Side-chain recognition between a helical minibinder and a DUF4143 protein

The covered surface of the target, a DUF4143 domain-containing protein from Syntrophomonadaceae, was a largely helical face of aromatic and aliphatic side chains interspersed with charged groups. A 76-residue minibinder lay across it with two helices joined by an acidic loop. All structures and binding outcomes described here came from computation, and none from measurement.

Target sequence: MERDVRTLAQVGDQLKFIKFMTAMASRTAQMLNLSAVARETGISVPTADRWLSILISSNIVHLLPPYYTNITKRMVKTPKLYFLDTGLAAYLTKWNTPQVVEAGAMAGAFFETFVVAEILKSYYNNGILEPALYYYRDKDTNEIDILIEQDGTIYPVEIKKTANPGKEHIATFSVLEKLKSVKVGTGGVVCLYDKLVPIKDKNVIIPVTWL

Starting binder sequence: QEEILKELKEITKEFHPVIKKWFLRLFKRSDGGVFDDDDDDDDDDDDKLGEIQEVMKKLYEIIIKLLFELMKEDLQ

This is the structural model for those sequences.
């Protein structure tokens, strides 16, 4: 009797944990609202925060901070959530058949997640565990998927699931020229075109297979 | 707890090349990329994707179980 109650409670906790991970996976490549995830999964915010900490420490997820987190405690900056194991995110969300992948609404988010995860793994494989990677977003709704910071220079990267990249995919990079005290280096578009080629202003098209 | 974390990271690292290849094939197909040189039969790609997907299913069931064990060990 007492053992049956404990077993049911453990099954209930396991189901809530899977529901939490599924809700997180459905939000990959988005700014994270942990309170909304907690509400959706029927857990407290402290529990969601603790479970998120487990996913981070196990390298299942990464929180990508916004640029401008040079950083007062008074600035509220929402990170973007990425699953470092893109396959796990696909498994949890049932994004796991060719038909769902080809027609699914999450195809862009999974492509972005795959690219971000591969970039991060490249740093980890070279012994850099805390690379200076950010996303860009300003008040005018300009967004850049990744900024790489190194030695006072920032390198913008767009991620587009397309085989037909163009100048429009780097148009937002010009907003970085307004940033003082940083240099803007060479950027690019990671995409499905299969050759590394220049595009404009030293920016390049980067095949996803080069990651 | 550190033993479980180590096992998770080793499993993920071991299977990463298979998962990466699976995604690259899917992304090429989903963008309408039928421009491949036709030197390989594309019908085999569907069979390979299904086989890898079954391996991924088993893999992620194990990973989720290990993550749940980490969550339980965090309880006081």
């Amino acid at each position: 009797m007492e053992r049956d109650v404990r077993t049911l409670a453990q099954v209930g906790d396991q189901l809530k944990f899977i529901k939490f991970m599924t809700a997180m996976a459905s939000r990959t490549a988005q700014m994270l609202n942990l309170s909304a995830v907690a509400r959706e999964t029927g857990i407290s915010v402290p529990t969601a925060d603790r479970w998120l900490s487990i996913l981070i420490s196990s390298n299942i997820v990464h929180l990508l901070p916004p640029y401008y987190t040079n950083i007062t405690k008074r600035m509220v900056k929402t990170p973007k959530l990425y699953f470092l194991d893109t396959g796990l995110a696909a498994y949890l969300t049932k994004w796991n058949t060719p038909q769902v992948v080809e027609a699914g609404a999450m195809a862009g988010a999974f492509f972005e997640t795959f690219v971000v995860a591969e970039i991060l793994k490249s740093y980890y494989n070279n012994g850099i565990l805390e690379p200076a990677l950010y996303y860009y977003r300003d008040k005018d709704t300009n967004e850049i998927d990744i900024l790489i910071e190194q030695d006072g220079t920032i390198y913008p990267v767009e991620i587009k699931k397309t085989a037909n990249p163009g100048k429009e995919h780097i148009a937002t990079f010009s907003v970085l020229e307004k940033l003082k005290s940083v240099k803007v280096g060479t950027g690019g578009v990671v995409c499905l075109y299969d050759k590394l080629v220049p595009i404009k202003d030293k920016n390049v098209i980067i095949p996803v297979t080069w990651l | 707890q550190e033993e479980i974390l180590k096992e998770l990271k080793e499993i993920t690292k071991e299977f990463h090349p298979v998962i990466k290849k699976w995604f690259l094939r899917l992304f090429k197909r989903s963008d309408g990329g039928v421009f491949d040189d036709d030197d390989d039969d594309d019908d085999d790609d569907d069979d390979k994707l299904g086989e890898i997907q079954e391996v991924m299913k088993k893999l992620y069931e194990i990973i989720i179980k290990l993550l749940f064990e980490l969550m339980k060990e965090d309880l006081q």

The binder's first helix ran past target Glu118, Phe114 and Glu102, and its second past target Tyr91, Phe17 and Arg50. Each mutant was built on and compared with the baseline, the best design up to that point. Substitutions are always in the binder, and the residues they contact are the target's.

1. The first mutant combined p.Ile11Leu, at a first-helix position with no steady target contact, and p.Leu49Ile, where the second helix grazed target Pro98. It was predicted to engage the target more strongly than the starting design did, and became the baseline. Neither new side chain touched the target steadily, so the contacts did not explain the gain.

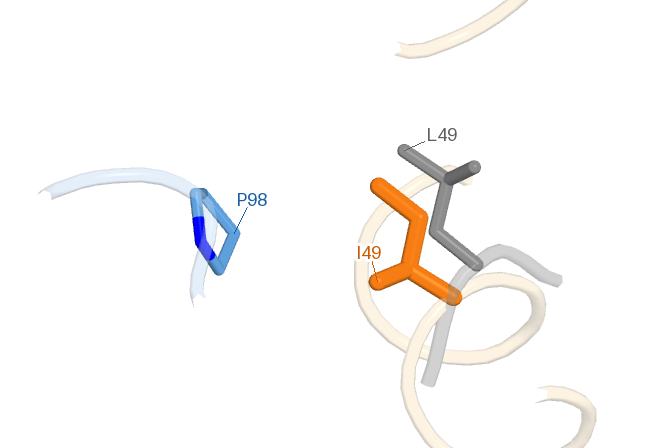
The p.Leu49Ile site near Pro98, with the old side chain gray, the new one orange and target residues blue, as in all close-ups. These views use one predicted model apiece and draw its polar contacts as dashes; the text goes by what most predictions agree on, which may be fewer bonds.

2. The first helix was changed by p.Ile19Met and p.Phe23Asn. Ile19 had brushed target Gly87, while Phe23 had packed against Thr86, Gly87, Ala90, Trp95 and Phe114. No net effect on binding was predicted, and the baseline stood. Met19 reached target Asp85, and Asn23 hydrogen-bonded to Asp85 and the Gly87 backbone, perhaps offsetting the lost aromatic packing.

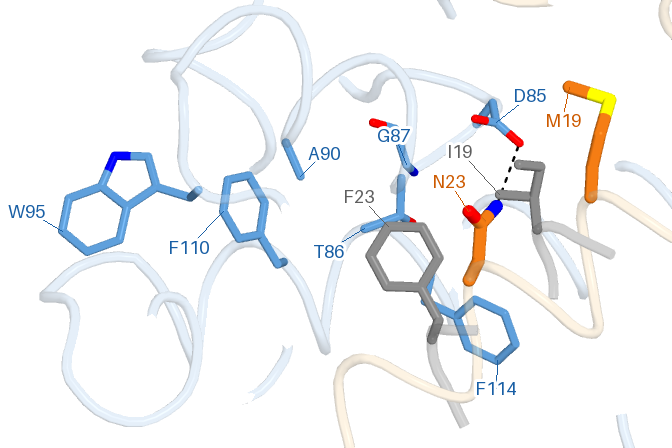
p.Phe23Asn and p.Ile19Met among target Asp85, Thr86, Gly87, Trp95 and Phe114.

3. The substitutions p.Leu5Ile and p.Ser30Thr replaced a leucine resting on target Ser58 and a serine hydrogen-bonded to Lys161, both in the first helix. Predicted affinity rose, and this mutant became the baseline. Ile5 only skimmed target Ser57 and Ser58, while Thr30 traded the hydrogen bond for packing on Leu192. Binder Trp22 also settled against target Trp95 and Val101. Better nonpolar packing may have helped, although neither substitution was tested alone.

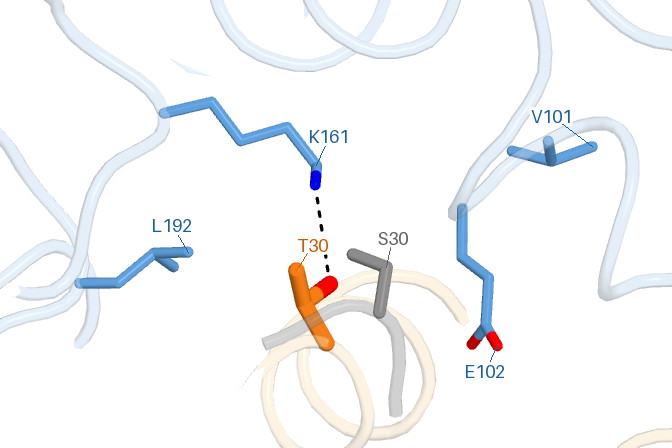
p.Ser30Thr with target Val101, Glu102, Lys161 and Leu192.

4. In p.Arg29Trp with p.Ile64Val, the original arginine had formed a salt bridge with target Glu102, and the isoleucine had packed on Phe17, Leu88, Tyr91 and Leu92. This mutant engaged the target less strongly than the baseline in the model and was set aside. Trp29 lay on target Pro98 without the salt bridge, and the shorter Val64 scarcely reached its hydrophobic neighbors. Either loss could have been responsible.

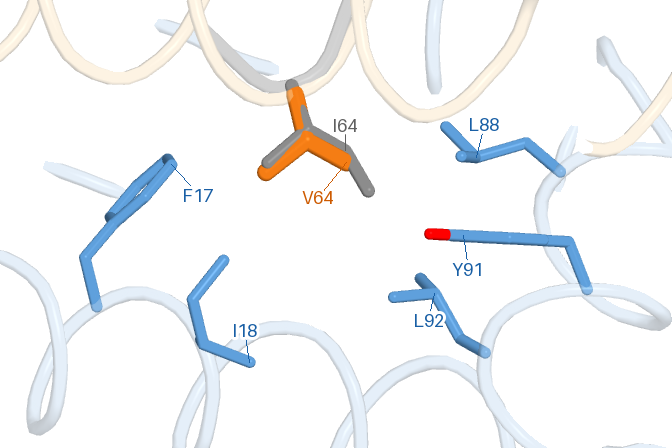
p.Ile64Val facing target Phe17, Ile18, Leu88, Tyr91 and Leu92.

5. The binder received p.His16Arg and p.Arg29Gln. His16 had hydrogen-bonded to target Glu118 and packed on Lys121, and Arg29 had paired with Glu102. Impaired binding was predicted, so the baseline remained. Arg16 formed a salt bridge with Glu118, but neutral Gln29 hardly met Glu102. Both weakened mutants lacking Arg29 suggested that its charge pair mattered, though an arginine beside target Lys121 might also have carried a cost.

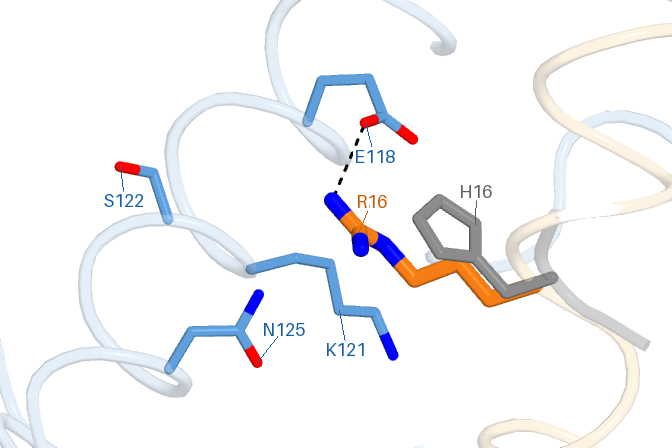
p.His16Arg beside target Glu118, Lys121, Ser122 and Asn125.

6. The pair p.Phe23Ala and p.Met56Leu removed a ring lying on target Thr86, Gly87, Val101 and Phe114, and a second-helix methionine lying on Trp95. Predicted affinity was about level, and neither was kept. Ala23 touched only target Phe114, and Leu56 had no steady partner. Binder Ile19 and Trp22 gained contacts with target Asp85 and Gly87, respectively, possibly compensating for the ring.

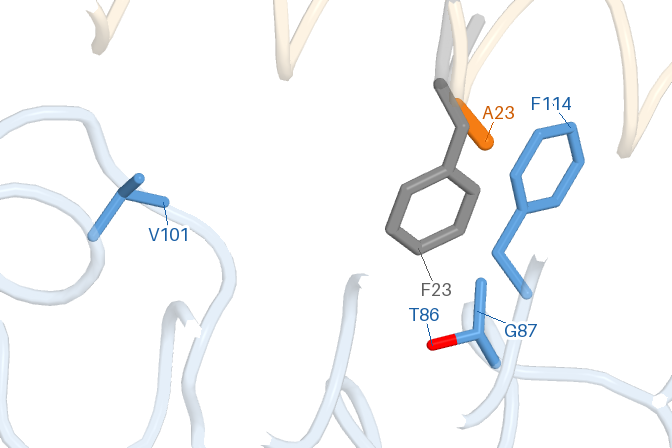
p.Phe23Ala with target Thr86, Gly87, Val101 and Phe114.

7. The substitutions p.Gly33Met, in the loop, and p.Asp46Asn, in the second helix, affected residues without steady target contacts. The mutant was predicted to bind about as strongly as the baseline, which was retained. The new side chains also stayed clear of the target, consistent with both positions lying outside the interface.

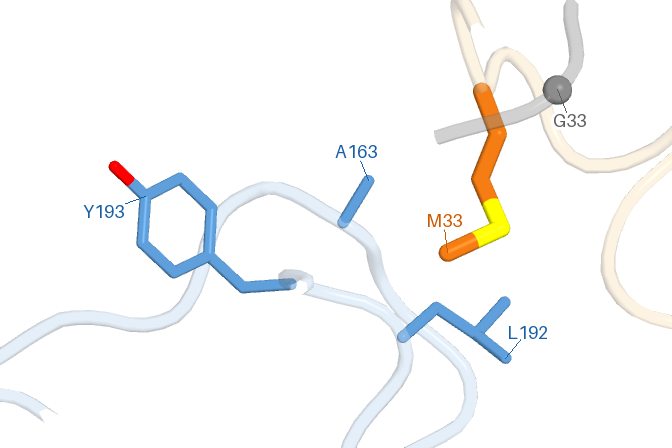
p.Gly33Met near target Ala163, Leu192 and Tyr193.

8. Here p.Phe23Ala again removed the ring from target Thr86, Gly87, Val101 and Phe114, joined by p.Asp38Thr at a loop position with no steady contact. The model showed no net effect on binding, and the baseline stayed. Thr38 found no partner, and Ala23 again touched only Phe114. Despite its broad contacts, the binder's phenylalanine appeared dispensable.

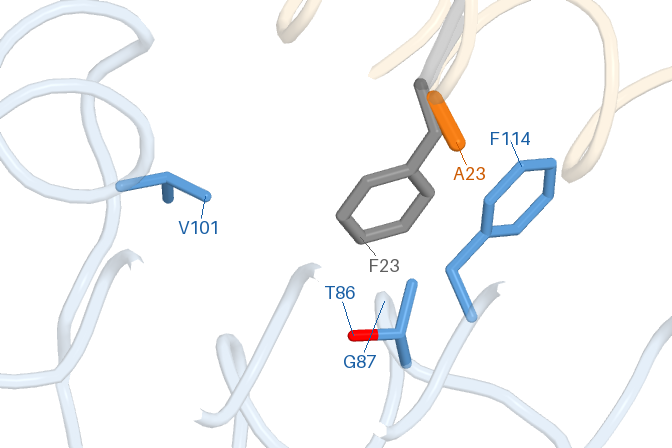
p.Phe23Ala opposite target Thr86, Gly87, Val101 and Phe114.

9. Late in the second helix, p.Phe68Leu replaced a ring packed on target Asp13, Gln14 and Phe17, and p.Lys72Glu reversed a charge that had no steady partner. Computed affinity remained near parity, and neither was adopted. Leu68 packed on target Gln14, Phe17 and Ile18, while Glu72 hydrogen-bonded to Gln14. An aliphatic side chain apparently sufficed at position 68, at least alongside that new bond.

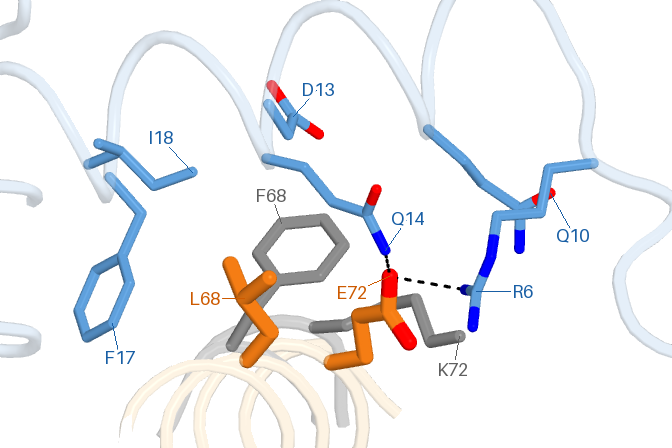
p.Phe68Leu and p.Lys72Glu near target Asp13, Gln14, Phe17 and Ile18.

10. The next mutant carried p.Ile49Leu and p.Lys57His. In this baseline Ile49 packed on target Pro98, and Lys57 on Tyr91 and Trp95. Modelled binding was about as strong as before, leaving the baseline in place. Both replacements kept the same partners, suggesting that position 57 contributed through packing rather than charge.

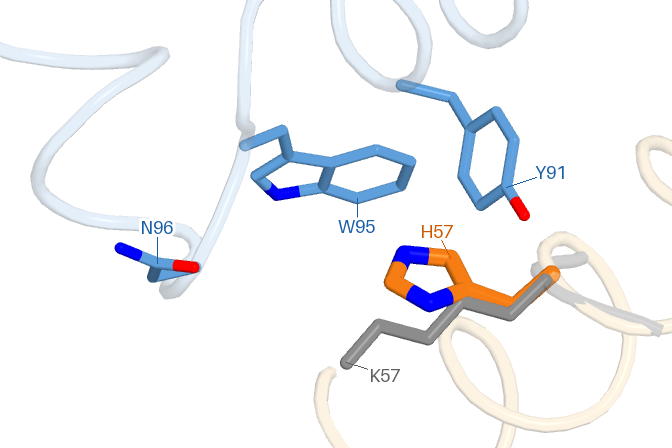
p.Lys57His with target Tyr91, Trp95 and Asn96.

11. The binder was changed by p.Phe23Leu, at the ring beside target Thr86 and Phe114, and p.Met71Tyr, where methionine nestled among Phe17, Trp51, Ile54 and Leu55. Binding was predicted to suffer, and the mutant was dropped. Leu23 retained Thr86 and Phe114, whereas Tyr71 lay on Arg50 and Trp51, losing Phe17, Ile54 and Leu55. Since position 23 had tolerated other residues, the likelier cause was a rigid tyrosine fitting poorly where flexible methionine had sat.

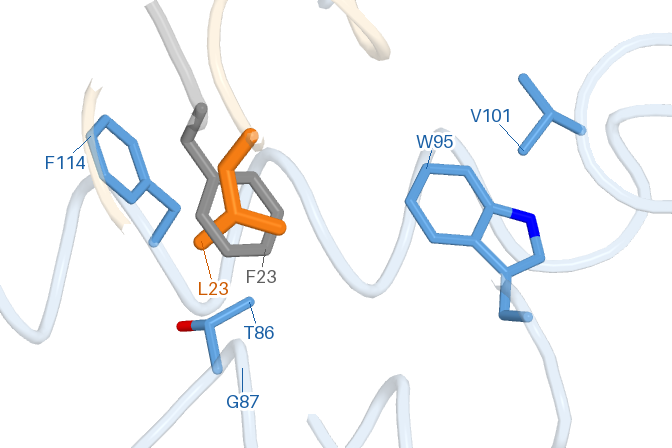
p.Phe23Leu with target Thr86, Gly87, Trp95, Val101 and Phe114.

12. Two lysines were replaced in p.Lys9Asn and p.Lys57Val. Lys9 had hydrogen-bonded to the target Ser57 backbone and packed on Ser58 and Asn59, while Lys57 lay on Tyr91 and Trp95. Predicted affinity was essentially unchanged, as was the baseline. Asn9 hydrogen-bonded to target Asn59, and Val57 preserved the packing on both rings, so neither positive charge seemed necessary.

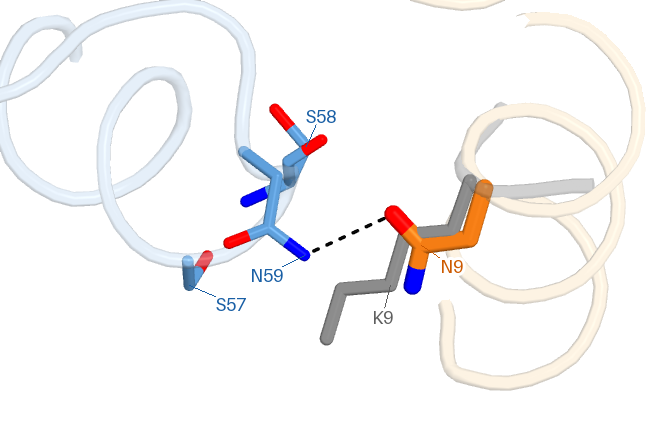
p.Lys9Asn beside target Ser57, Ser58 and Asn59.

13. The substitution p.Asp31Glu lengthened a loop residue that grazed target Ala163, and p.Leu67Lys replaced a second-helix leucine packed on Phe17, Leu55 and Ile60. This mutant was predicted to bind far less strongly than the baseline and was discarded. The model could not place it reliably, so its contacts were unknown. Forcing a charge into a hydrophobic patch was the most plausible cause, although Glu31 could have contributed.

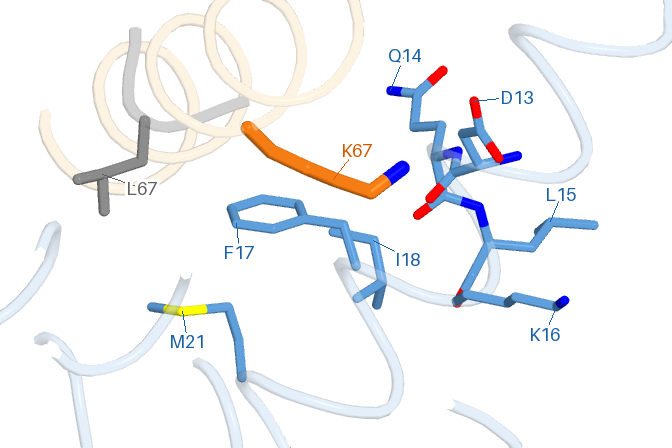
p.Leu67Lys, with the mutant laid onto the earlier design's pose, near target Gln14, Phe17, Ile18 and Met21.

14. The second helix received p.Lys57His, beside target Tyr91 and Trp95, and p.Tyr60Phe. Tyr60 had hydrogen-bonded to target Asp85 and the Leu88 backbone while packing among Gly87, Leu88, Tyr91 and Trp95. Severe impairment was predicted, and the baseline was kept. Phe60 still packed on Gly87, Leu88 and Tyr91 but made neither hydrogen bond, and His57 lay on Tyr91 and Asn96. Because His57 had been tolerated in mutant 10, the missing hydroxyl was the probable cause: it may have satisfied polar groups that the ring otherwise buried unpaired.

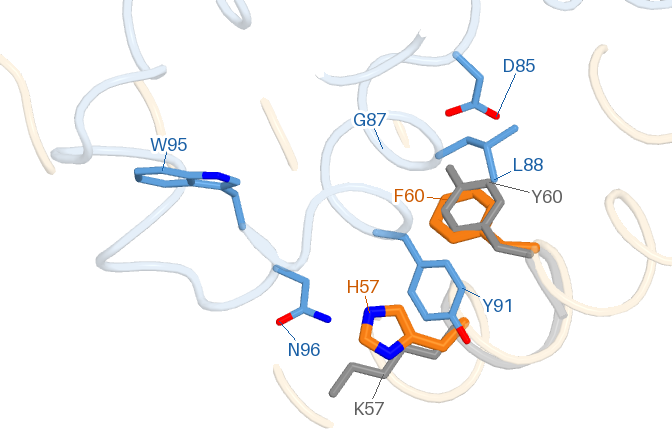
p.Tyr60Phe and p.Lys57His among target Asp85, Gly87, Leu88, Tyr91 and Trp95.

15. The pair p.Asp31Leu and p.Met56Leu altered the light touch on target Ala163 and the packing on Trp95, respectively. Predicted affinity fell, and neither was carried forward. Leu31 packed on target Thr162 and Leu192, while Leu56 again lacked a steady partner. Its tolerance in mutant 6 cast suspicion on position 31 instead. The contacts offered no clear reason, though aspartate may have helped shape the loop.

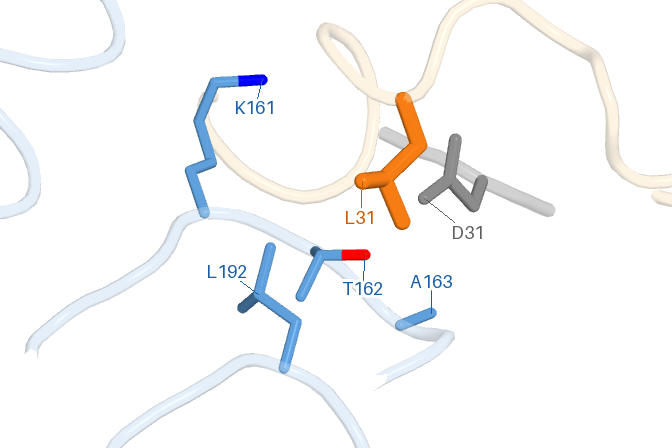
p.Asp31Leu near target Lys161, Thr162, Ala163 and Leu192.

16. In p.Lys20Arg with p.Lys57Gln, the first lysine had formed a salt bridge with target Glu118, packed on Phe114 and hydrogen-bonded to the Leu211 backbone. The second had rested on Tyr91 and Trp95. The mutant was predicted to engage the target about as strongly as the baseline, which stood. Arg20 preserved those interactions and added a bond to the target Thr209 backbone, while Gln57 kept only Tyr91. Either long cation appeared to suit position 20.

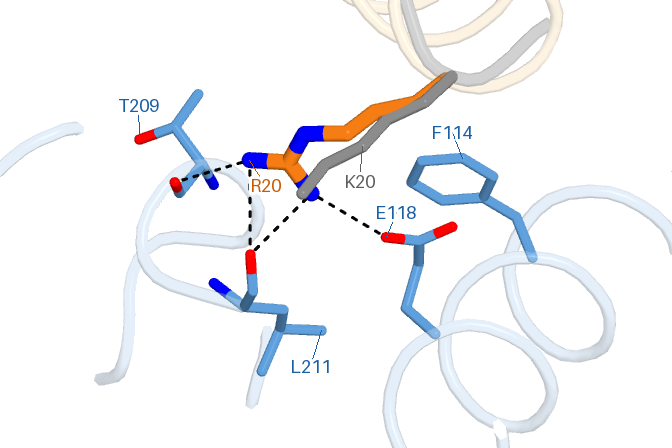
p.Lys20Arg with target Phe114, Glu118, Thr209 and Leu211.

17. Hydroxyls were added by p.Phe27Tyr and p.Phe35Tyr. Phe27, in the first helix, had packed on target Phe111, Phe114 and Lys161, and Phe35, in the loop, on Asp194 and Thr209. No net change in binding was predicted, and neither was retained. Tyr27 kept its partners, reached Leu192 and hydrogen-bonded to the Phe111 backbone, whereas Tyr35 lost steady contact. The effects may have cancelled, or both been small.

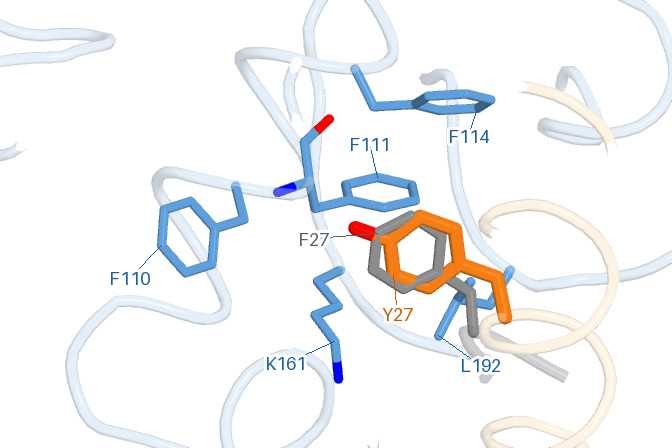
p.Phe27Tyr among target Phe110, Phe111, Phe114, Lys161 and Leu192.

The best design overall was mutant 3, carrying p.Leu5Ile, p.Ile11Leu, p.Ser30Thr and p.Leu49Ile. It was predicted to bind better than the starting design, with a confidently modelled interface.

Final binder sequence: QEEIIKELKELTKEFHPVIKKWFLRLFKRTDGGVFDDDDDDDDDDDDKIGEIQEVMKKLYEIIIKLLFELMKEDLQ

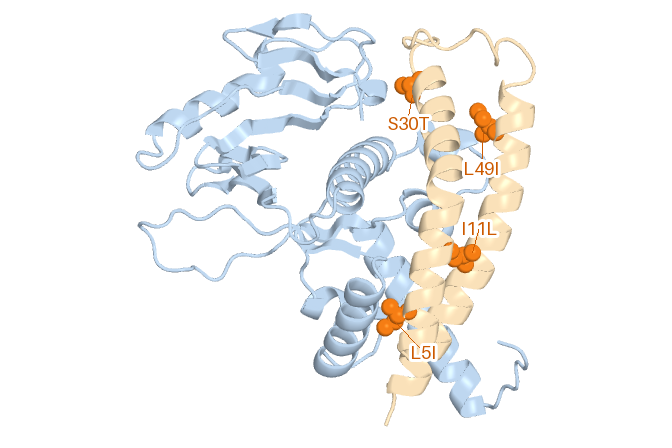
The final complex, with the target pale blue, the binder pale orange and side chains that differ from the start as orange spheres.

Although every substitution was judged in a pair, the predictions favored a consistent chemistry. The binder's second helix appeared to carry much of the interface: Tyr60 with its hydroxyl directed at target Asp85 and the Leu88 backbone, and nonpolar Ile64, Leu67 and Met71 filling the surface around target Phe17. On the first helix, the favored features were a cation at position 20 for target Glu118, Arg29 for target Glu102, His16 beside target Lys121, and an aromatic ring at position 27 against target Phe111 and Phe114. Binder positions 9, 23, 57 and 68 allowed more variety, and the predicted gains came with conservative changes at the margins. The changes to avoid were chiefly removing the Tyr60 hydroxyl or placing a charge at position 67 and, more tentatively, shortening Ile64, putting a ring at position 71, or replacing Arg29 or Asp31.